# Designing a nanobody against a Ner DNA-binding protein

The target is the Ner winged helix-turn-helix DNA-binding domain-containing protein from Acetobacteraceae.

Target sequence: MAQKPMGMHPEDIKAALRKMFGSLAAFSVMIGRDSRAVSKTIATPGYSVPIEREIAKALKVAVKAIWPDRYHSDGTPVSFVVPRIPTALRGSAHRQNEVAA

Starting nanobody, numbered sequentially along the chain: EVQLVESGGGLVQPGGSLRLSCTASGMLSDIAIMGWYRQAPGNQRELAATIAGETYPYYADSVKGRFTISRDKNTVYLQMNSLKPEDTAVYYCHLVLSRRDGGVDQYWGQGTQVTVSS

The predicted pose of the binder on its target:
Amino acid sequence: MAQKPMGMHPEDIKAALRKMFGSLAAFSVMIGRDSRAVSKTIATPGYSVPIEREIAKALKVAVKAIWPDRYHSDGTPVSFVVPRIPTALRGSAHRQNEVAA
Amino acid sequence: EVQLVESGGGLVQPGGSLRLSCTASGMLSDIAIMGWYRQAPGNQRELAATIAGETYPYYADSVKGRFTISRDKNTVYLQMNSLKPEDTAVYYCHLVLSRRDGGVDQYWGQGTQVTVSS
């Protein structure tokens, strides 16, 4: 009997990324995003499917294994109704000092 | 008083190769990321390649398989092979330093021109 996986706790996701990259802000900038983008992605379902995929790639696990509640059984993302940054927004200013969660 | 010194740009024919380098100096804390962004005329600046620590590269899809990023201490290198006219851009060195509060400080080089033309 297969059990539905519980996924990773947000603090475990953050700890793994911090161990690999020093901070969530550093990882965000490494993948070309605003320094807060990874933190927001972890906290907010539906904020960014592309960033969820980058996190999964870095941790070398399937994205559904990290966030089973964010993906259907066939691996396609679940649609969430969330406030989000408009699609026309480009990257933030290049000289940002950010405190990572 | 962080300085980034870039070199290695130039003019090259399609299919050619160039090697960019960038050395960081000054009041450096822990270097988290070094990398390269590029900006072609009429386009937004975009990531080409970054490296976390000395071992974790990240590449834009457009350069994957053709560009190789590496880092030795305070110097980052970008080996650019099989260059295409679409790679023509100003390439900017990018430096990311870790802060104790978990944030980052980011610095940019002056840019070096890469032109791929017959």

Every structure and every effect on binding described here is computed, not measured.

## Round 1

Problem: What happens when the binder takes Y to V at position 58 in CDR2, plus G to Y at position 102 and Y to E at position 107 in CDR3?

Solution: Computed binding goes down sharply, and no reliable pose emerges. Binder Y58 lay against target M30 and I31 and hydrogen-bonded to E54, a bond valine cannot make. Binder G102 only grazed the target, and Y107 had no lasting contact. Losing Y58 is a plausible cause, though the three substitutions cannot be separated.

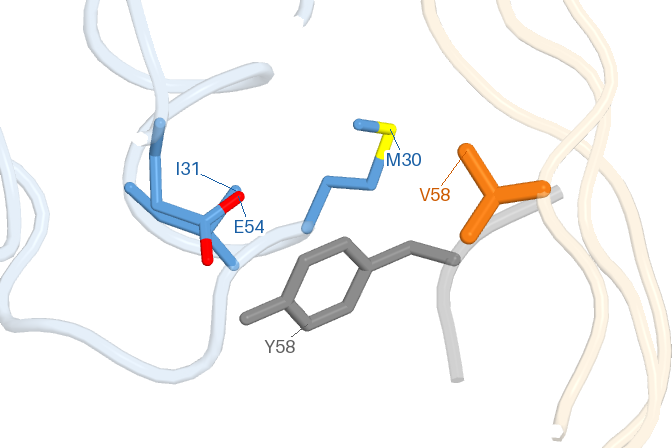
Y to V at position 58 near target M30, I31 and E54, with the old side chain gray, the new one orange and target residues blue. Only one of the repeated predictions is pictured each time, with dashes for its possible hydrogen bonds; the description keeps to bonds found in a majority of the models.

## Round 2

Problem: How does Q to E at position 106, in CDR3, affect the starting design?

Solution: Computed binding stays about level. The pose shifts, but the glutamate rests on target V29 as the similarly shaped glutamine did. The added charge brings no apparent benefit, so Q106 stays.

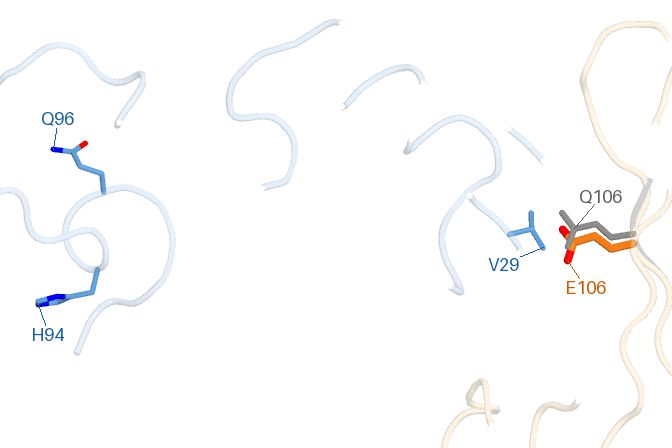
Q to E at position 106, with target V29, H94 and Q96.

## Round 3

Problem: What about Y to R at position 58, on its own?

Solution: This is expected to be a much weaker binder, with no dependable pose. Arginine could in principle pair with target E54, but tyrosine both bonded to that residue and covered the hydrophobic M30 and I31. A flexible, charged chain is probably a poor replacement for the ring.

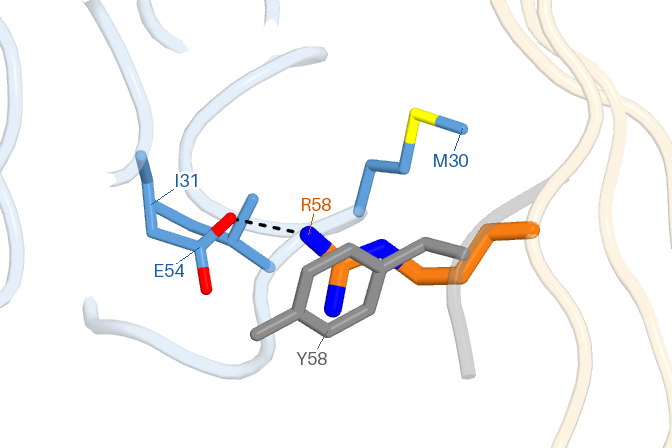
Y to R at position 58, with target M30, I31 and E54.

## Round 4

Problem: What follows from A to N at position 32, in CDR1?

Solution: The substitution is predicted to improve binding, and this becomes the best design so far. The alanine brushed target A26, while the asparagine brushes F21 and G22 in a shifted pose. Binder I33 gains target F21, L47 gains M30, and Y37 replaces T50 in hydrogen-bonding to the M30 backbone. Binder Y56 and Y58 lose packing against target F21 and E54, respectively. The benefit may come from this rearrangement, since the asparagine itself touches so little.

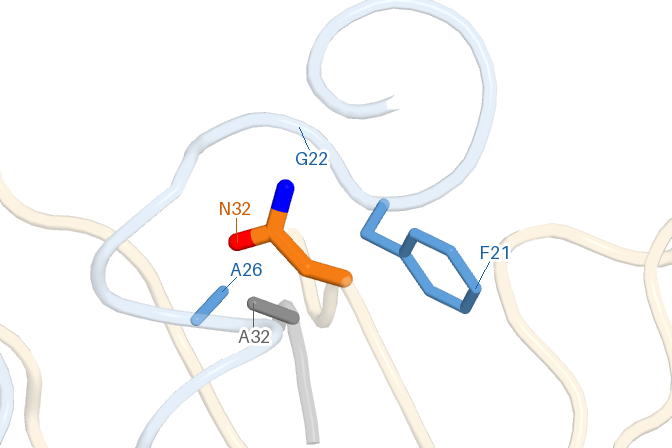
A to N at position 32, with target F21, G22 and A26.

## Round 5

Problem: With N32 in place, what does Y to N at position 59, in CDR2, do?

Solution: It is expected to hurt binding and is dropped. Both residues hydrogen-bond to target K57 through their own backbone, so the contacts do not explain the decline.

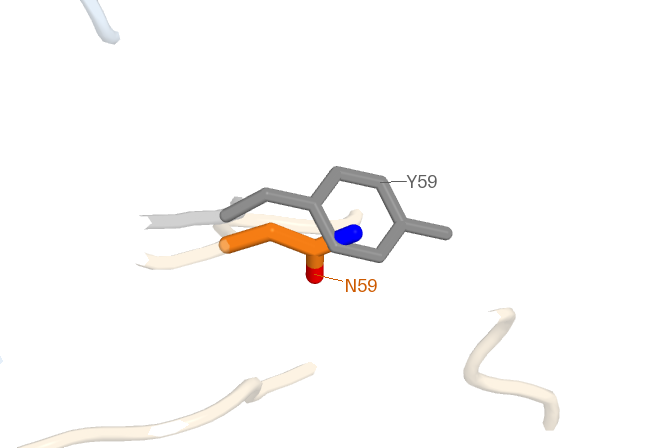
Y to N at position 59, with no target residue close enough to draw.

## Round 6

Problem: Does R to S at position 100, in CDR3, matter?

Solution: Predicted binding is essentially unchanged. Neither residue keeps in touch with the target, which probably makes the lost charge unimportant. The best design so far retains R100.

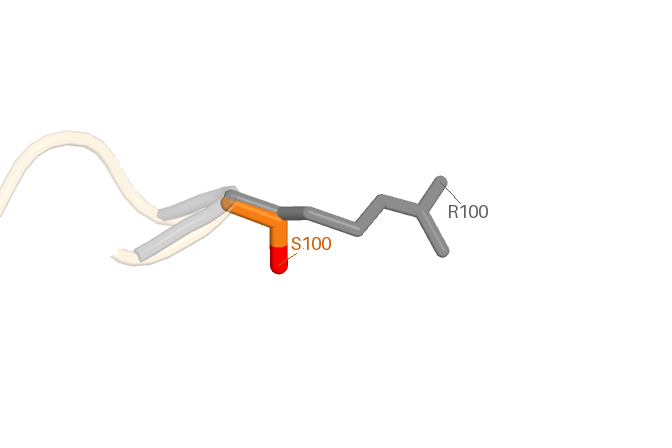
R to S at position 100, with no target residue in drawing range.

## Round 7

Problem: What if R to S at position 100 comes with S to F at position 29 in CDR1 and A to G at position 52 in CDR2?

Solution: The result is expected to be a stronger binder, and all three carry forward. Binder positions 29 and 100 have no persistent target contact before or after. A52 pressed on target F21, whereas G52 only skims M20 and F21. Binder N32 settles against target G22 and Y56 reaches K19, while Y58 loses a hydrogen bond to the E54 backbone. Removing a methyl group may let the loop sit better, but this round cannot assign credit.

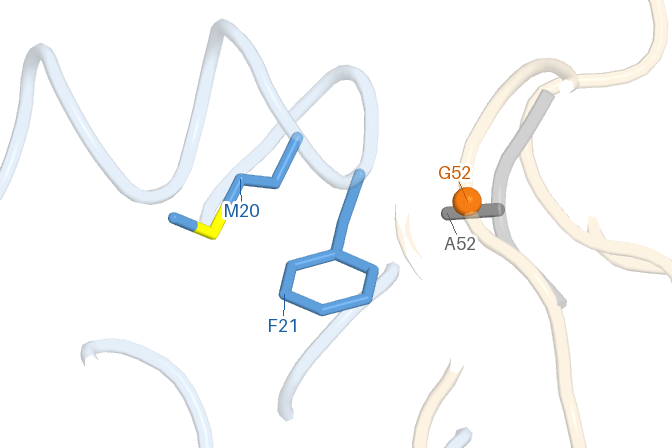
A to G at position 52, with target M20 and F21.

## Round 8

Problem: How does CDR2 respond to G to A at position 52, G to R at position 53 and Y to F at position 56?

Solution: Together they are predicted to impair binding, and none is kept. A52 meets target F21 again, R53 loses the glycine's faint touch on M20, and F56 keeps M20 but gives up K19. Binder N32 leaves target G22, although Y58 regains its bond to the E54 backbone. Any of the three could be responsible.

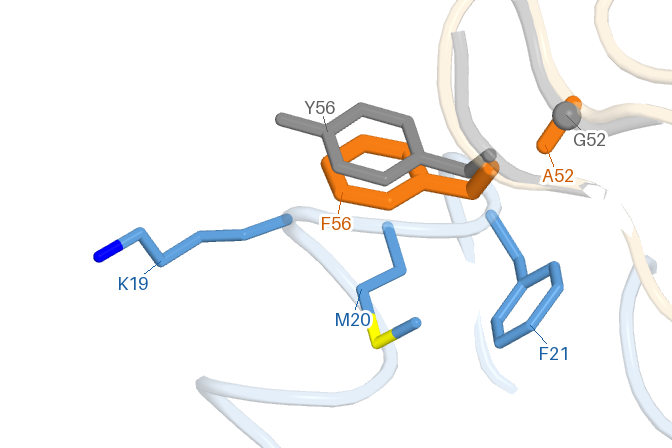
Y to F at position 56 and G to A at position 52, with the old binder laid onto the new pose near target K19, M20 and F21.

## Round 9

Problem: What comes of N to E at position 32, G to S at position 53 and Y to H at position 58?

Solution: Computed binding falls steeply, and the complex cannot be modelled with confidence. Binder N32 sat on target G22, and G53 grazed M20. Y58 spanned target M30, I31, K57 and A58 while hydrogen-bonding to E54. The smaller, more polar histidine may fill that site poorly, in keeping with round 3, though the other substitutions could contribute.

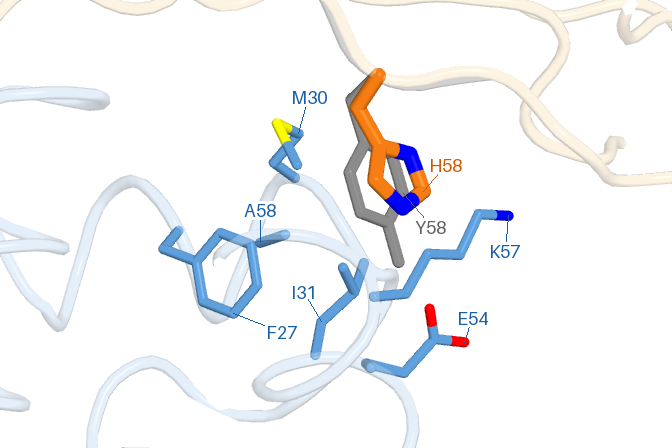
Y to H at position 58, laid onto the earlier pose among target F27, M30, I31, E54, K57 and A58.

## Round 10

Problem: What does G to A at position 52 do alone?

Solution: It is expected to hurt binding badly. The alanine contacts target F21 and M30, and several starting contacts return: binder L47 with target I31, T50 with the M30 backbone and Y56 with F21. Meanwhile binder N32 loses target G22, I33 loses F21, and Y37 loses its bond to M30. One methyl group seems enough to disturb the fit, which suggests that glycine mattered in round 7. Why the decline is milder in round 8 is unclear.

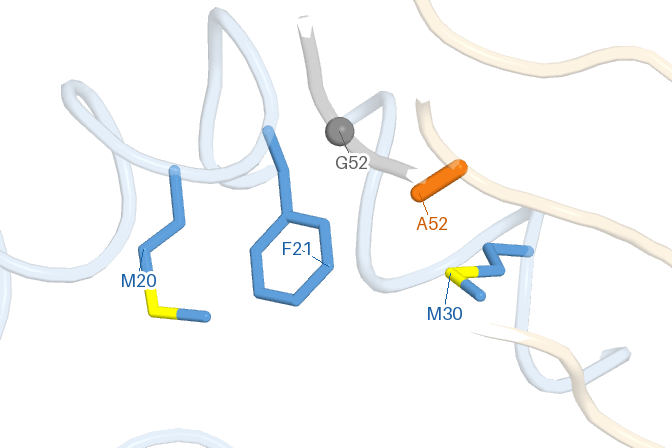
G to A at position 52, with target M20, F21 and M30.

## Round 11

Problem: How does Y to F at position 59 compare with the best design so far?

Solution: Computed binding hardly moves, and Y59 stays. The backbone hydrogen bond to target K57 persists. Taken with round 5, this suggests that the ring matters more than the hydroxyl, perhaps because it supports the nanobody's own structure.

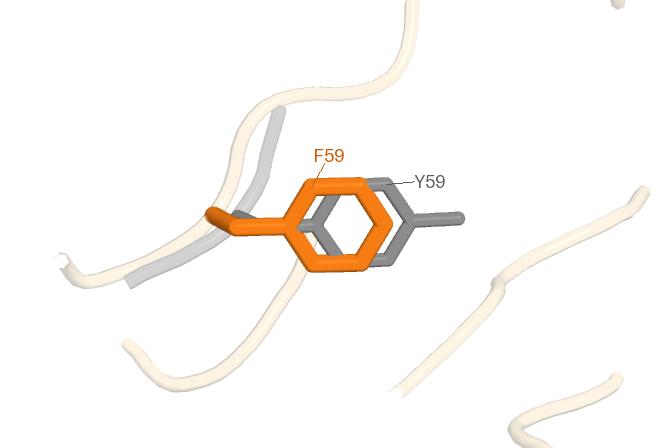
Y to F at position 59, with no target residue near enough to show.

## Round 12

Problem: What is the effect of N to Y at position 32, D to G at position 101 and Q to R at position 106?

Solution: The trio is predicted to impair binding severely, leaving no trustworthy pose. Binder N32 lay against target G22, Q106 touched V29, and D101 had no stable contact. A bulky ring might crowd the target's loop at G22, but the two CDR3 substitutions are also possible causes.

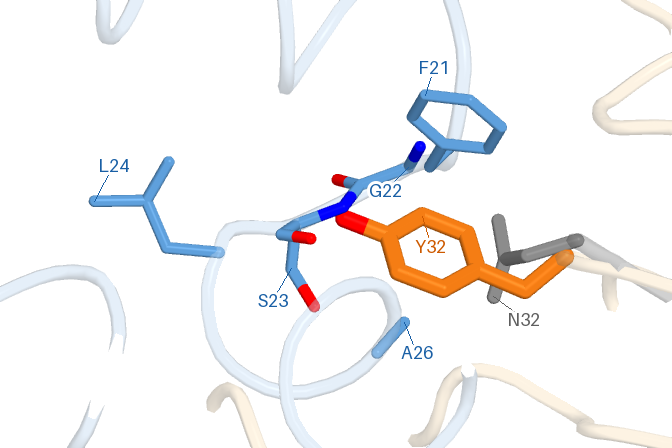
N to Y at position 32, laid onto the earlier pose beside target F21, G22, S23, L24 and A26.

## Round 13

Problem: What happens with G to I at position 53 alone?

Solution: Computed binding goes down a long way. Where glycine scarcely met target M20, isoleucine forms a backbone-to-backbone hydrogen bond with it and leans on F21 and G22. However, binder N32 loses target G22 and Y56 loses K19. The side chain may displace more useful contacts, or the loop may need glycine's flexibility.

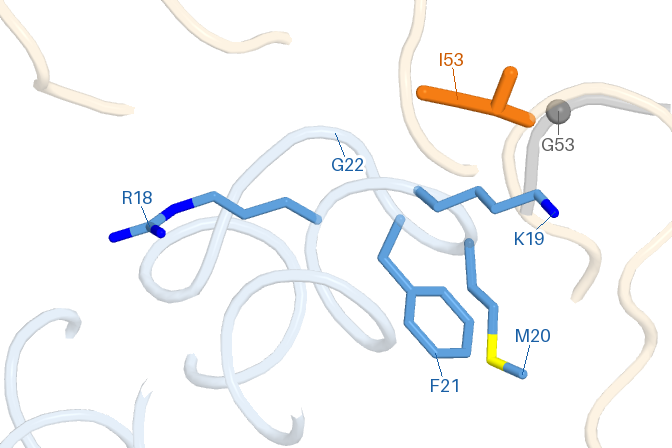
G to I at position 53, with target R18, K19, M20, F21 and G22.

## Round 14

Problem: What does P to K at position 57, in CDR2, bring?

Solution: It is expected to help binding and gives a new best design so far. The proline had no regular target contact, but the lysine's backbone hydrogen-bonds to the target's own K57. Replacing proline frees a backbone NH and loosens the chain, which may matter more than the charge.

The pose shifts. Binder I31 gains target F21, L47 moves from target M30 to I31, T50 takes back the M30 backbone bond from Y37, and N32 leaves G22. Binder Y56 now fills much of Y58's former site and hydrogen-bonds to target E54.

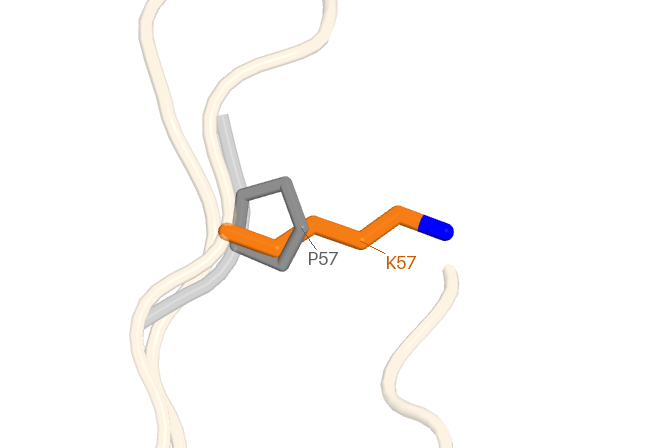
P to K at position 57, with the old binder laid onto the new pose and no target residue close enough to draw.

## Round 15

Problem: How do I to L at position 31 in CDR1, Y to I at position 56 and Y to S at position 58 play out?

Solution: This is expected to be a far weaker binder, and it is set aside. Binder Y56 contacted target F21, F27, M30, I31, K57 and A58, whereas I56 reaches only M20, F21 and M30 and cannot hydrogen-bond to E54. Binder Y58 lay on target I31 and E54, while S58 merely brushes M30 and I31. Binder position 31 slips from target F21 to G22, L47 loses target I31, and T55 loses its hydrogen bond to K60. Removing both rings is the likeliest cause, though no substitution is isolated.

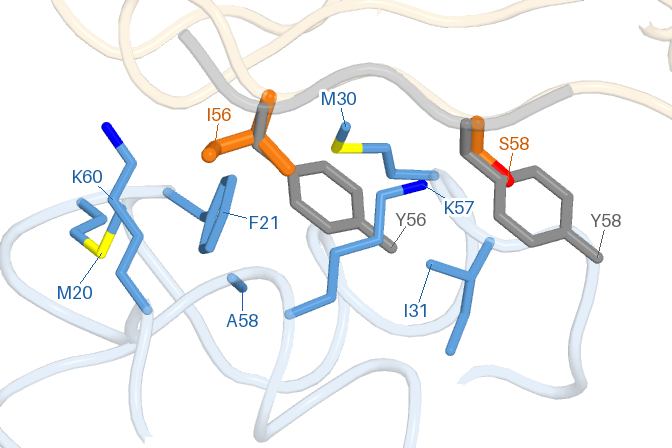
Y to I at position 56 and Y to S at position 58, with target M20, F21, M30, I31, K57, A58 and K60.

## Round 16

Problem: What results from I to F at position 33 in CDR1, T to S at position 50 in CDR2 and G to V at position 103 in CDR3?

Solution: Computed binding goes down, and these are not kept. F33 holds target F21 and M30 but loses A26. S50 preserves threonine's contacts with M30, and V103 loses a faint touch on S23. Binder I31 and L47 gain target G22 and G32, respectively, and V96 trades A26 for V29. Binder S98 loses target G22 and its bond to the S23 backbone. A loosened CDR3 may explain the decline, but no single substitution can be blamed.

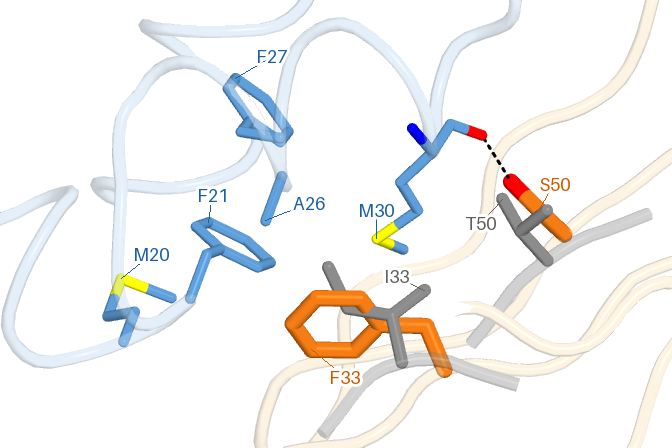
I to F at position 33 and T to S at position 50, with target M20, F21, A26, F27 and M30.

## What this target wants from a binder

The best design overall comes from round 14. It carries S to F at position 29, A to N at position 32, A to G at position 52, P to K at position 57 and R to S at position 100. Its modelled interface is confident, and it is expected to be a much stronger binder than the starting nanobody.

Final sequence: EVQLVESGGGLVQPGGSLRLSCTASGMLFDINIMGWYRQAPGNQRELAATIGGETYKYYADSVKGRFTISRDKNTVYLQMNSLKPEDTAVYYCHLVLSRSDGGVDQYWGQGTQVTVSS

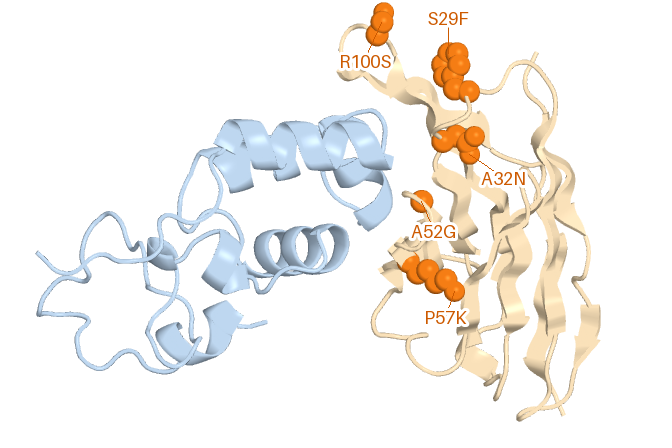
The final complex, with the target pale blue, the binder pale orange and side chains that differ from the start as orange spheres.

The predictions favor covering the target's hydrophobic helical patch of F21, A26, M30 and I31. Tyrosines at binder positions 56 and 58 suit it, with Y56 also hydrogen-bonding to target E54. Aliphatic side chains at binder positions 31, 33, 47, 96 and 104 extend the cover. Small hydroxyl-bearing residues supply hydrogen bonds, from binder T50 to the target M30 backbone, T55 to K60 and S98 to S23, although none is tested alone.

The predictions also favor glycine at binder positions 52 and 53, lysine over proline at 57 and an aromatic ring at 59. Asparagine is preferred to alanine at 32, at least in the earlier pose. They argue against replacing the tyrosine at 58, removing both tyrosines together, or adding bulk at 52 and 53, even when that bulk makes new contacts.